# A helical minibinder against a DUF4488 protein

A protein surface that mixes nonpolar side chains with charged ones poses a chemical problem: a binder must cover the oily patches without stranding the neighboring charges away from water. The target here, a DUF4488 domain-containing protein from Flavobacteriaceae, presented such a surface across its strands and adjoining loops.

Target sequence: MIYTKFSTHFRIYSYIVIILFSVNSGFSQRVRQEKMEKLSYLVGEWIGTSTIYKNDSITKQVPVFENVSFKLDKNIITLDVYSELIQLHTIIYYDEKDEKYYYNPFSKNGAGKYPGEYKGGKFIVWFNENRRLIFSLTPEGYFQEYGEKLENGIWHKYFEDVLKKTP

Starting minibinder, 89 residues: GSERERNREYFAAIMRRRALRAIEVYRELGRRLAAGDGDPAELRRRMARAREVVLDILDLFDNFDAERYADERADLARRFAEVEAEVAR

Folding the sequences together gives this model.
Amino acid sequence: MIYTKFSTHFRIYSYIVIILFSVNSGFSQRVRQEKMEKLSYLVGEWIGTSTIYKNDSITKQVPVFENVSFKLDKNIITLDVYSELIQLHTIIYYDEKDEKYYYNPFSKNGAGKYPGEYKGGKFIVWFNENRRLIFSLTPEGYFQEYGEKLENGIWHKYFEDVLKKTP
Amino acid sequence: GSERERNREYFAAIMRRRALRAIEVYRELGRRLAAGDGDPAELRRRMARAREVVLDILDLFDNFDAERYADERADLARRFAEVEAEVAR
């Protein structure tokens, strides 16, 4: 009697805990996937030109390729960049505890982790208060990424990529 | 230095693979169009996009290093012309 009664209550309690844990885990994954879906417009294989600026003047233009893919059931985006100047592997993800996107670039020379935000159809990455990346689509549907630095209250581009999607 | 040269070779290899992929996509869509497999207007639009990608990549070879990649560019242009002729039949 007592053995069976305790076993039944323990099993019921265990089921309640498992159900609550499963519900919480599903909610967190759904939140991550919904936040990452906001960035789906960047997904694709893109090729074009990177323009480098110094003091608002063009100093260099090079070809660049970017591969943007969802991974792990849309829990993350991978962003691969290839040009004569740089090779990057970047992970973009949403942290539901911090309620922030993160941009984690990896290169031969090291790695970073920077906060990001989705705002007004743009994905904005903050390296610091004075340096950011902006990702968007042009009206023509081209992949646009540019870096800006803040000097004397004015944002100045230091590079801009404009890429067309490949099939 | 030699790292910039390796990066140039990596990028050139990517450009070649993407051009060959776009050429094959153009061929496949052209065969579907000829077979009546799909919406003709959409197939033609997608074929035009694939053609644009091929031409854009050929231009990138010229901008990247026209002398160095002249033979590779010519080979890709020839391959695409052959596919265009096949699809036009």

All structures and binding effects here came from prediction, so they are plausible estimates rather than measurements. Each mutant was compared with the parent, the best design up to that point, and its edits were carried forward only if it ranked higher. Edits always refer to the binder.

## The nonpolar strand surface and its borders

The first mutant was A50L/L60Y, on helix 2. A50 had no steady target contact, while L60 lay against target I47 and P63. With both edits installed, the binder was predicted to be about equivalent. L50 reached target P167, which binder V25 lost, and Y60 kept only target P63. Gains and losses may have canceled.

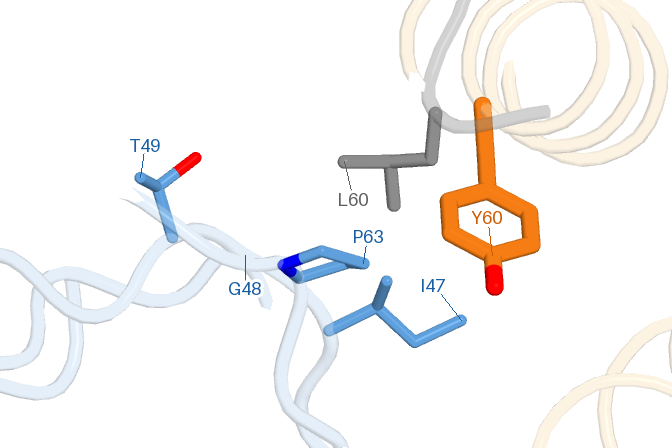
L60Y, with the old side chain gray, the new one orange, and target I47, G48, T49 and P63 blue. The close-ups each come from a single predicted structure, whose polar contacts are dashed; the text goes by what most predictions agree on, which may be fewer bonds.

I14Y/E52Q replaced an isoleucine resting on target F65 and Y82 and a glutamate paired with target K164. The pair weakened the predicted interaction. Neither new side chain could be placed reliably, so the contacts offered no explanation.

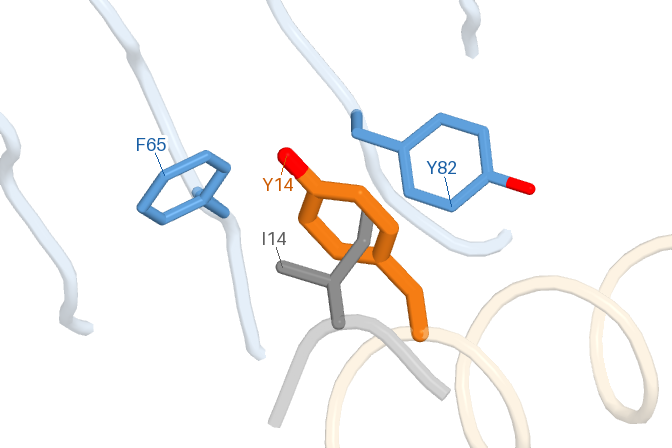
I14Y beside target F65 and Y82.

F11L shrank a helix 1 residue that touched target P63, V64 and F65. Modeling suggested that the binder gained a great deal of affinity, and this mutant became the parent. L11 met target P63, Y82 and S83, while binder R21 gained a hydrogen bond to the backbone of target P167. Leucine probably fitted a space that suited the rigid ring poorly.

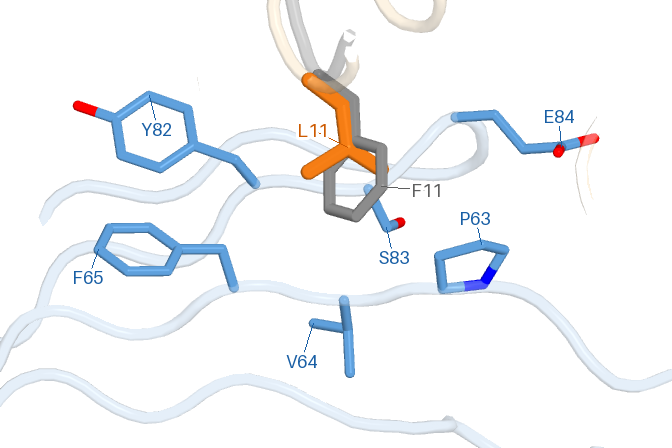
F11L among target P63, V64, F65, Y82, S83 and E84.

R4S/R18F removed two arginines. R4 touched target E84 near the like-charged K60, and R18 lay on target F65 while forming a salt bridge with E45. The change decreased computed affinity. S4 made no steady contact, F18 leaned on target E45, F65 and T166, and binder N7 traded contacts with target E84 and Q87 for Y82. Covering an acid with an uncharged ring may have been costly, though neither edit was tested alone.

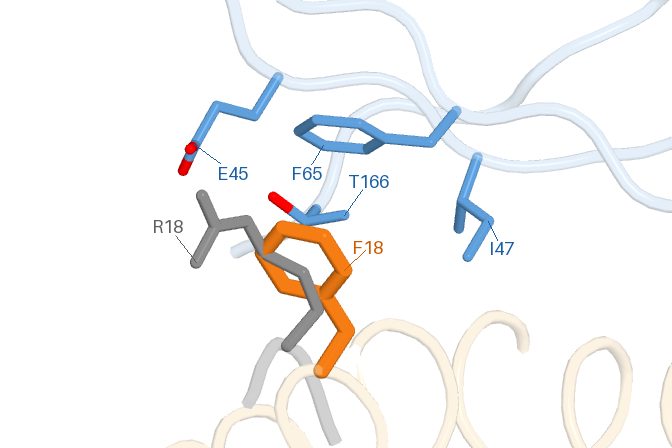
R18F with target E45, I47, F65 and T166.

N63L altered a helix 2 asparagine that had no stable hold on the target. With leucine installed, the binder was predicted to be superior, and it became the parent. L63 settled against target V62 and P63, and binder L11 reached target F65. The added nonpolar burial apparently outweighed the contacts lost by binder R21 and I57.

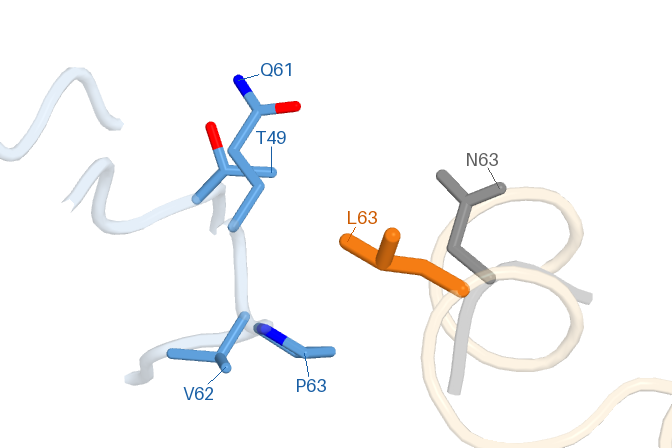
N63L facing target T49, Q61, V62 and P63.

## The charged flanks and the surface between them

E3Q/R8F changed two salt-bridging residues: E3 paired with target K108, and R8 with target E84. Together the edits greatly weakened the modeled interaction. Q3 hydrogen-bonded to K108 and F8 still touched E84, suggesting that contact alone could not replace charge pairing at these loops.

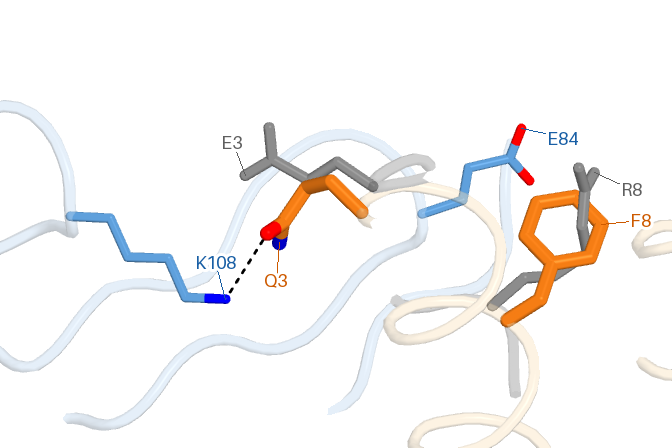
R8F and E3Q opposite target E84 and K108.

L63F enlarged the leucine lying on target V62 and P63. Modeling suggested that the binder lost affinity. F63 kept those partners and added target T49 and Q61, while binder L11 lost target F65. Touching more residues did not mean fitting better, perhaps because the ring was too rigid for this spot.

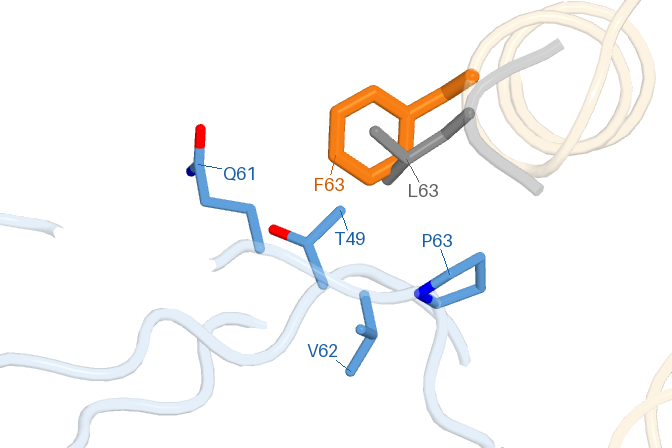
L63F against target T49, Q61, V62 and P63.

E52Q/I57E changed a salt-bridge partner of target K164 and an isoleucine that only grazed target I47. This sharply decreased predicted affinity. Q52 let go of the target, E57 remained at the edge of I47, and binder N7 and L11 lost contacts. Either the missing salt bridge or a charge in nonpolar surroundings could have been responsible.

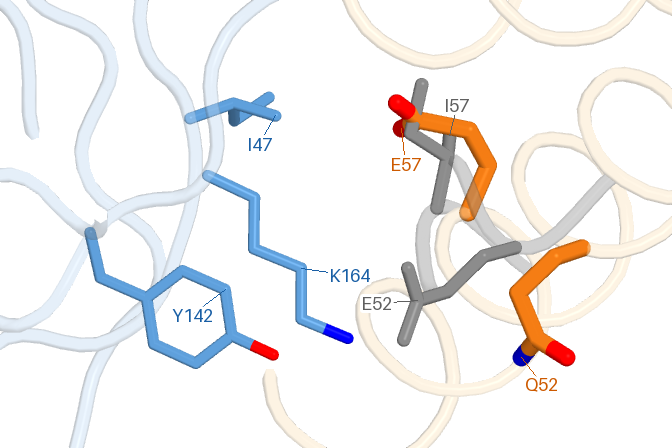
E52Q and I57E with target I47, Y142 and K164.

L63M again replaced the leucine on target V62 and P63. With methionine installed, the binder was expected to be roughly equivalent, so leucine stayed. M63 reached the same target residues as phenylalanine had, which suggested that a flexible nonpolar chain could adapt where a ring could not.

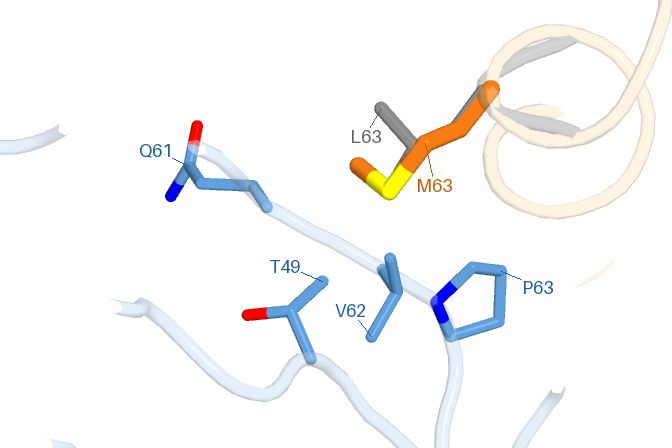
L63M alongside target T49, Q61, V62 and P63.

D71E lengthened a helix 3 acid that had no steady target contact. It left the predicted interaction essentially alone. E71 also stayed clear of the target, so this conservative edit probably had little to disturb.

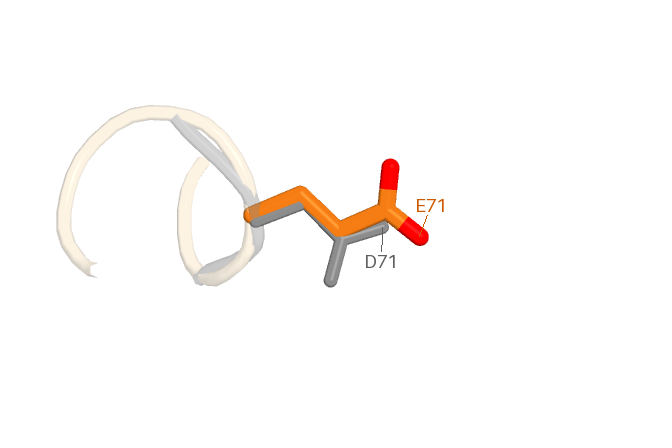
D71E, with no target residue close enough to draw.

L11W put the largest aromatic side chain where leucine touched target P63, F65 and Y82. Modeling indicated a large loss of affinity. W11 kept only P63, although binder M15 and I57 gained contacts. As with the original phenylalanine, the side chain was probably too bulky to settle beside target Y82.

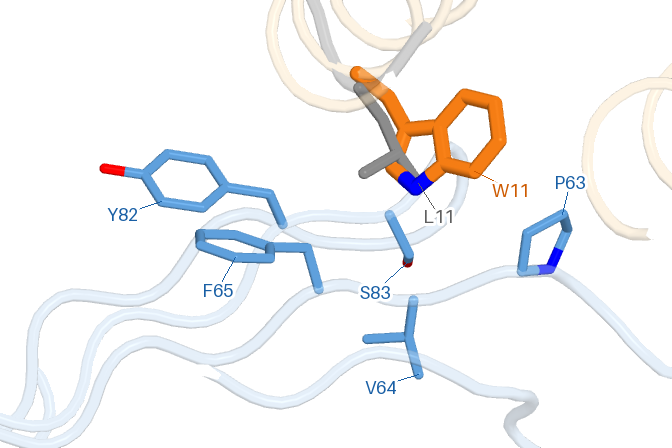
L11W among target P63, V64, F65, Y82 and S83.

## The loop at target E84

R4Q neutralized an arginine that, in this parent, formed a salt bridge with target E84 while sitting close to target K60. The change hardly altered computed affinity. Q4 merely brushed target E84 and L85. Relief from repulsion by the lysine may have offset the lost attraction.

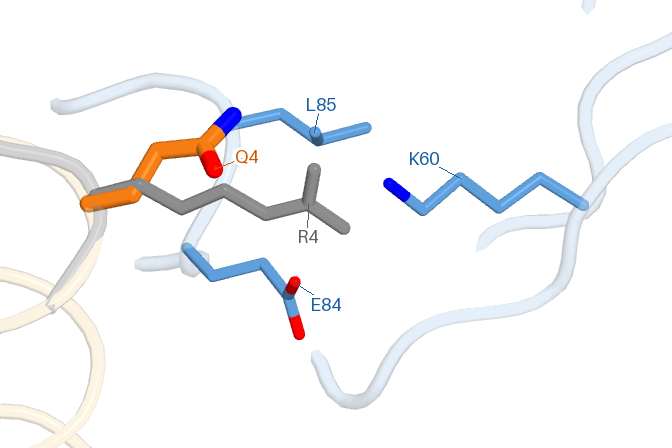
R4Q near target K60, E84 and L85.

R8N removed the other arginine that lay against target E84 and paired with its charge. With this edit alone, the binder was predicted to be far inferior. N8 still touched E84 but made no salt bridge, and binder L11 and F64 lost target F65 and E84, respectively. The two arginines shared a partner, yet R8 appeared to matter much more.

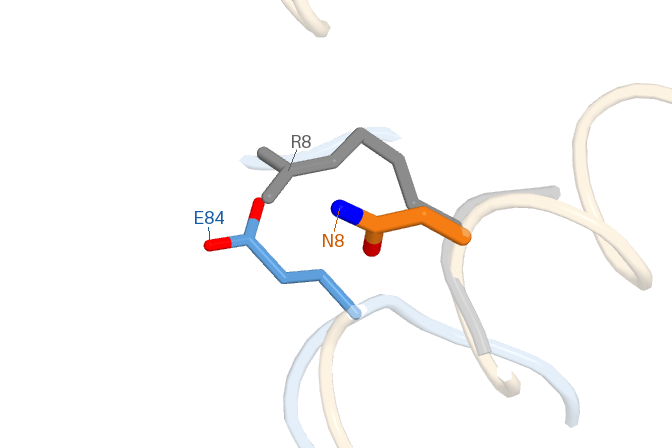
R8N beside target E84.

N7D/R8S changed that same arginine along with N7, which hydrogen-bonded to the backbone of target E84 and touched Q87. The pair severely weakened the modeled interaction. D7 formed a hydrogen bond with target Y82 and a salt bridge with K108, while S8 had no lasting contact. Losing R8 could have been enough to explain the result, leaving the effect of N7D unknown.

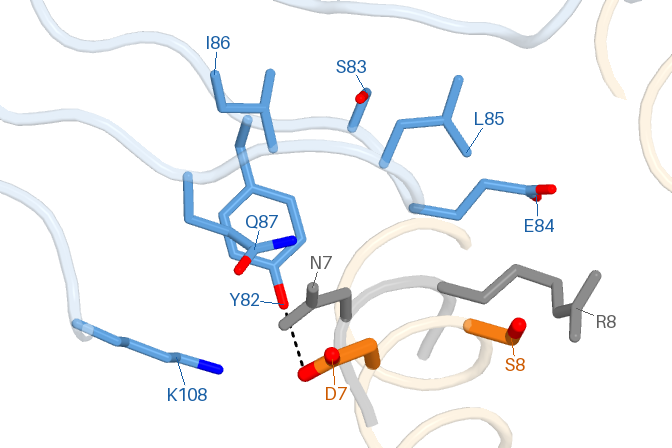
N7D and R8S with target Y82 through Q87 and K108.

## The target's C-terminus and neighboring strands

A22Y enlarged an alanine resting on the target's terminal P167. Modeling suggested that the binder lost affinity. Y22 kept that contact and hydrogen-bonded to the proline's backbone, but binder V25, E52 and F64 lost packing against target P167, K164 and E84, respectively. The ring may have nudged the helices out of place.

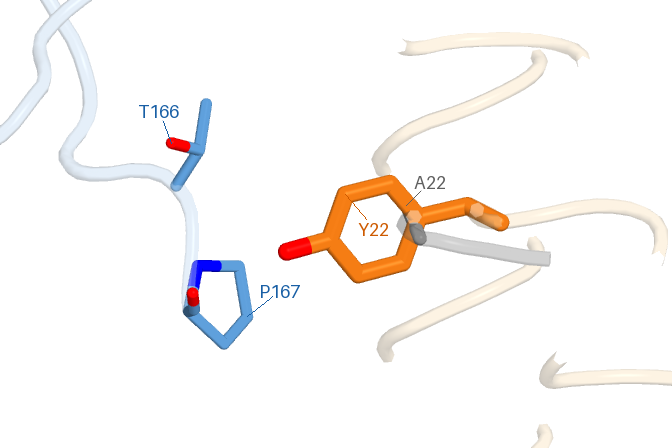
A22Y next to target T166 and P167.

R18K/F64L replaced the arginine that engaged target E45 and F65 and a phenylalanine touching target P63 and E84. The change increased predicted affinity, and this mutant became the parent. K18 preserved the salt bridge and both new residues kept the old partners, although binder L11 lost target F65. Smaller side chains may have fitted more comfortably, but the contacts did not explain the gain or show which edit supplied it.

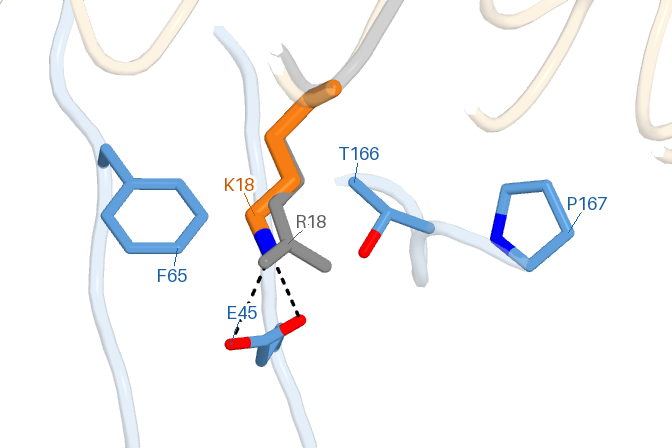
R18K with target E45, F65, T166 and P167.

D56S removed an aspartate that lay against target K164 in a salt bridge. With serine installed, the binder was predicted to be about equivalent, and the parent stayed. S56 hydrogen-bonded to K164, and binder E52 gained a hydrogen bond to target Y142, which may have compensated for the lost charge.

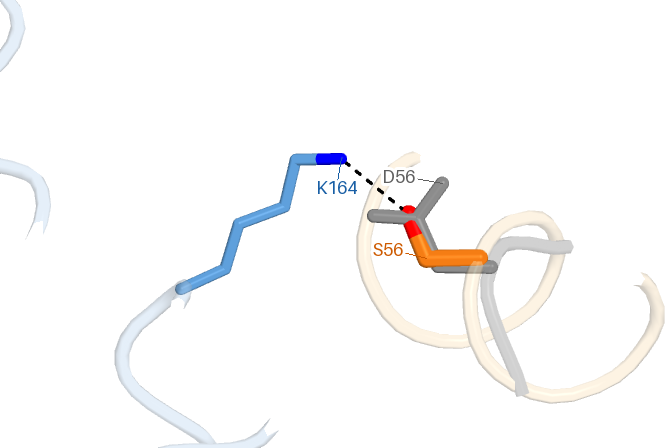
D56S beside target K164.

## The whole interface

The best design carried F11L/R18K/N63L/F64L and ranked far above the start, with a confidently predicted interface.

Final sequence: GSERERNREYLAAIMRRKALRAIEVYRELGRRLAAGDGDPAELRRRMARAREVVLDILDLFDLLDAERYADERADLARRFAEVEAEVAR

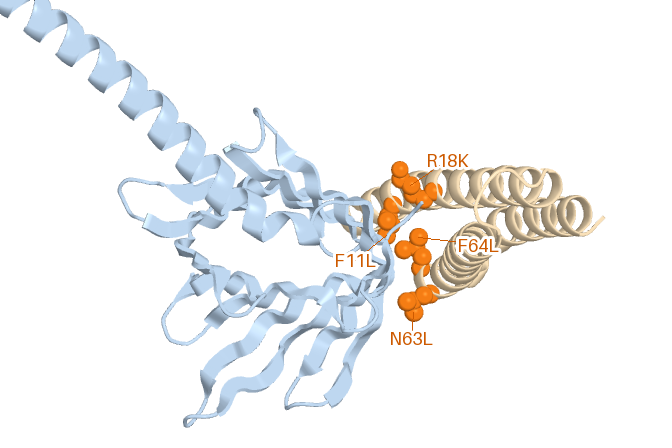
The final complex, with the target pale blue, the binder pale orange, and side chains that differ from the start as orange spheres.

The predictions favored moderately sized aliphatic side chains around target P63. Leucine at binder position 11 was the clearest case, and position 63 did well with leucine or methionine. Leucine at 64 was favored together with lysine at 18, which kept a positive charge beside target E45. Binder I14 and L60 completed this nonpolar face.

Around that face, the predictions strongly favored arginine at binder position 8, paired with target E84. The best design also kept binder E3 opposite target K108, N7 at the target's E84 loop, and E52 opposite target K164, although these were never edited singly. The charges at binder positions 4 and 56 each appeared dispensable. The choices to avoid, by these predictions, were removing R8, placing aromatic rings at 11 or 63, and replacing the small A22 with tyrosine.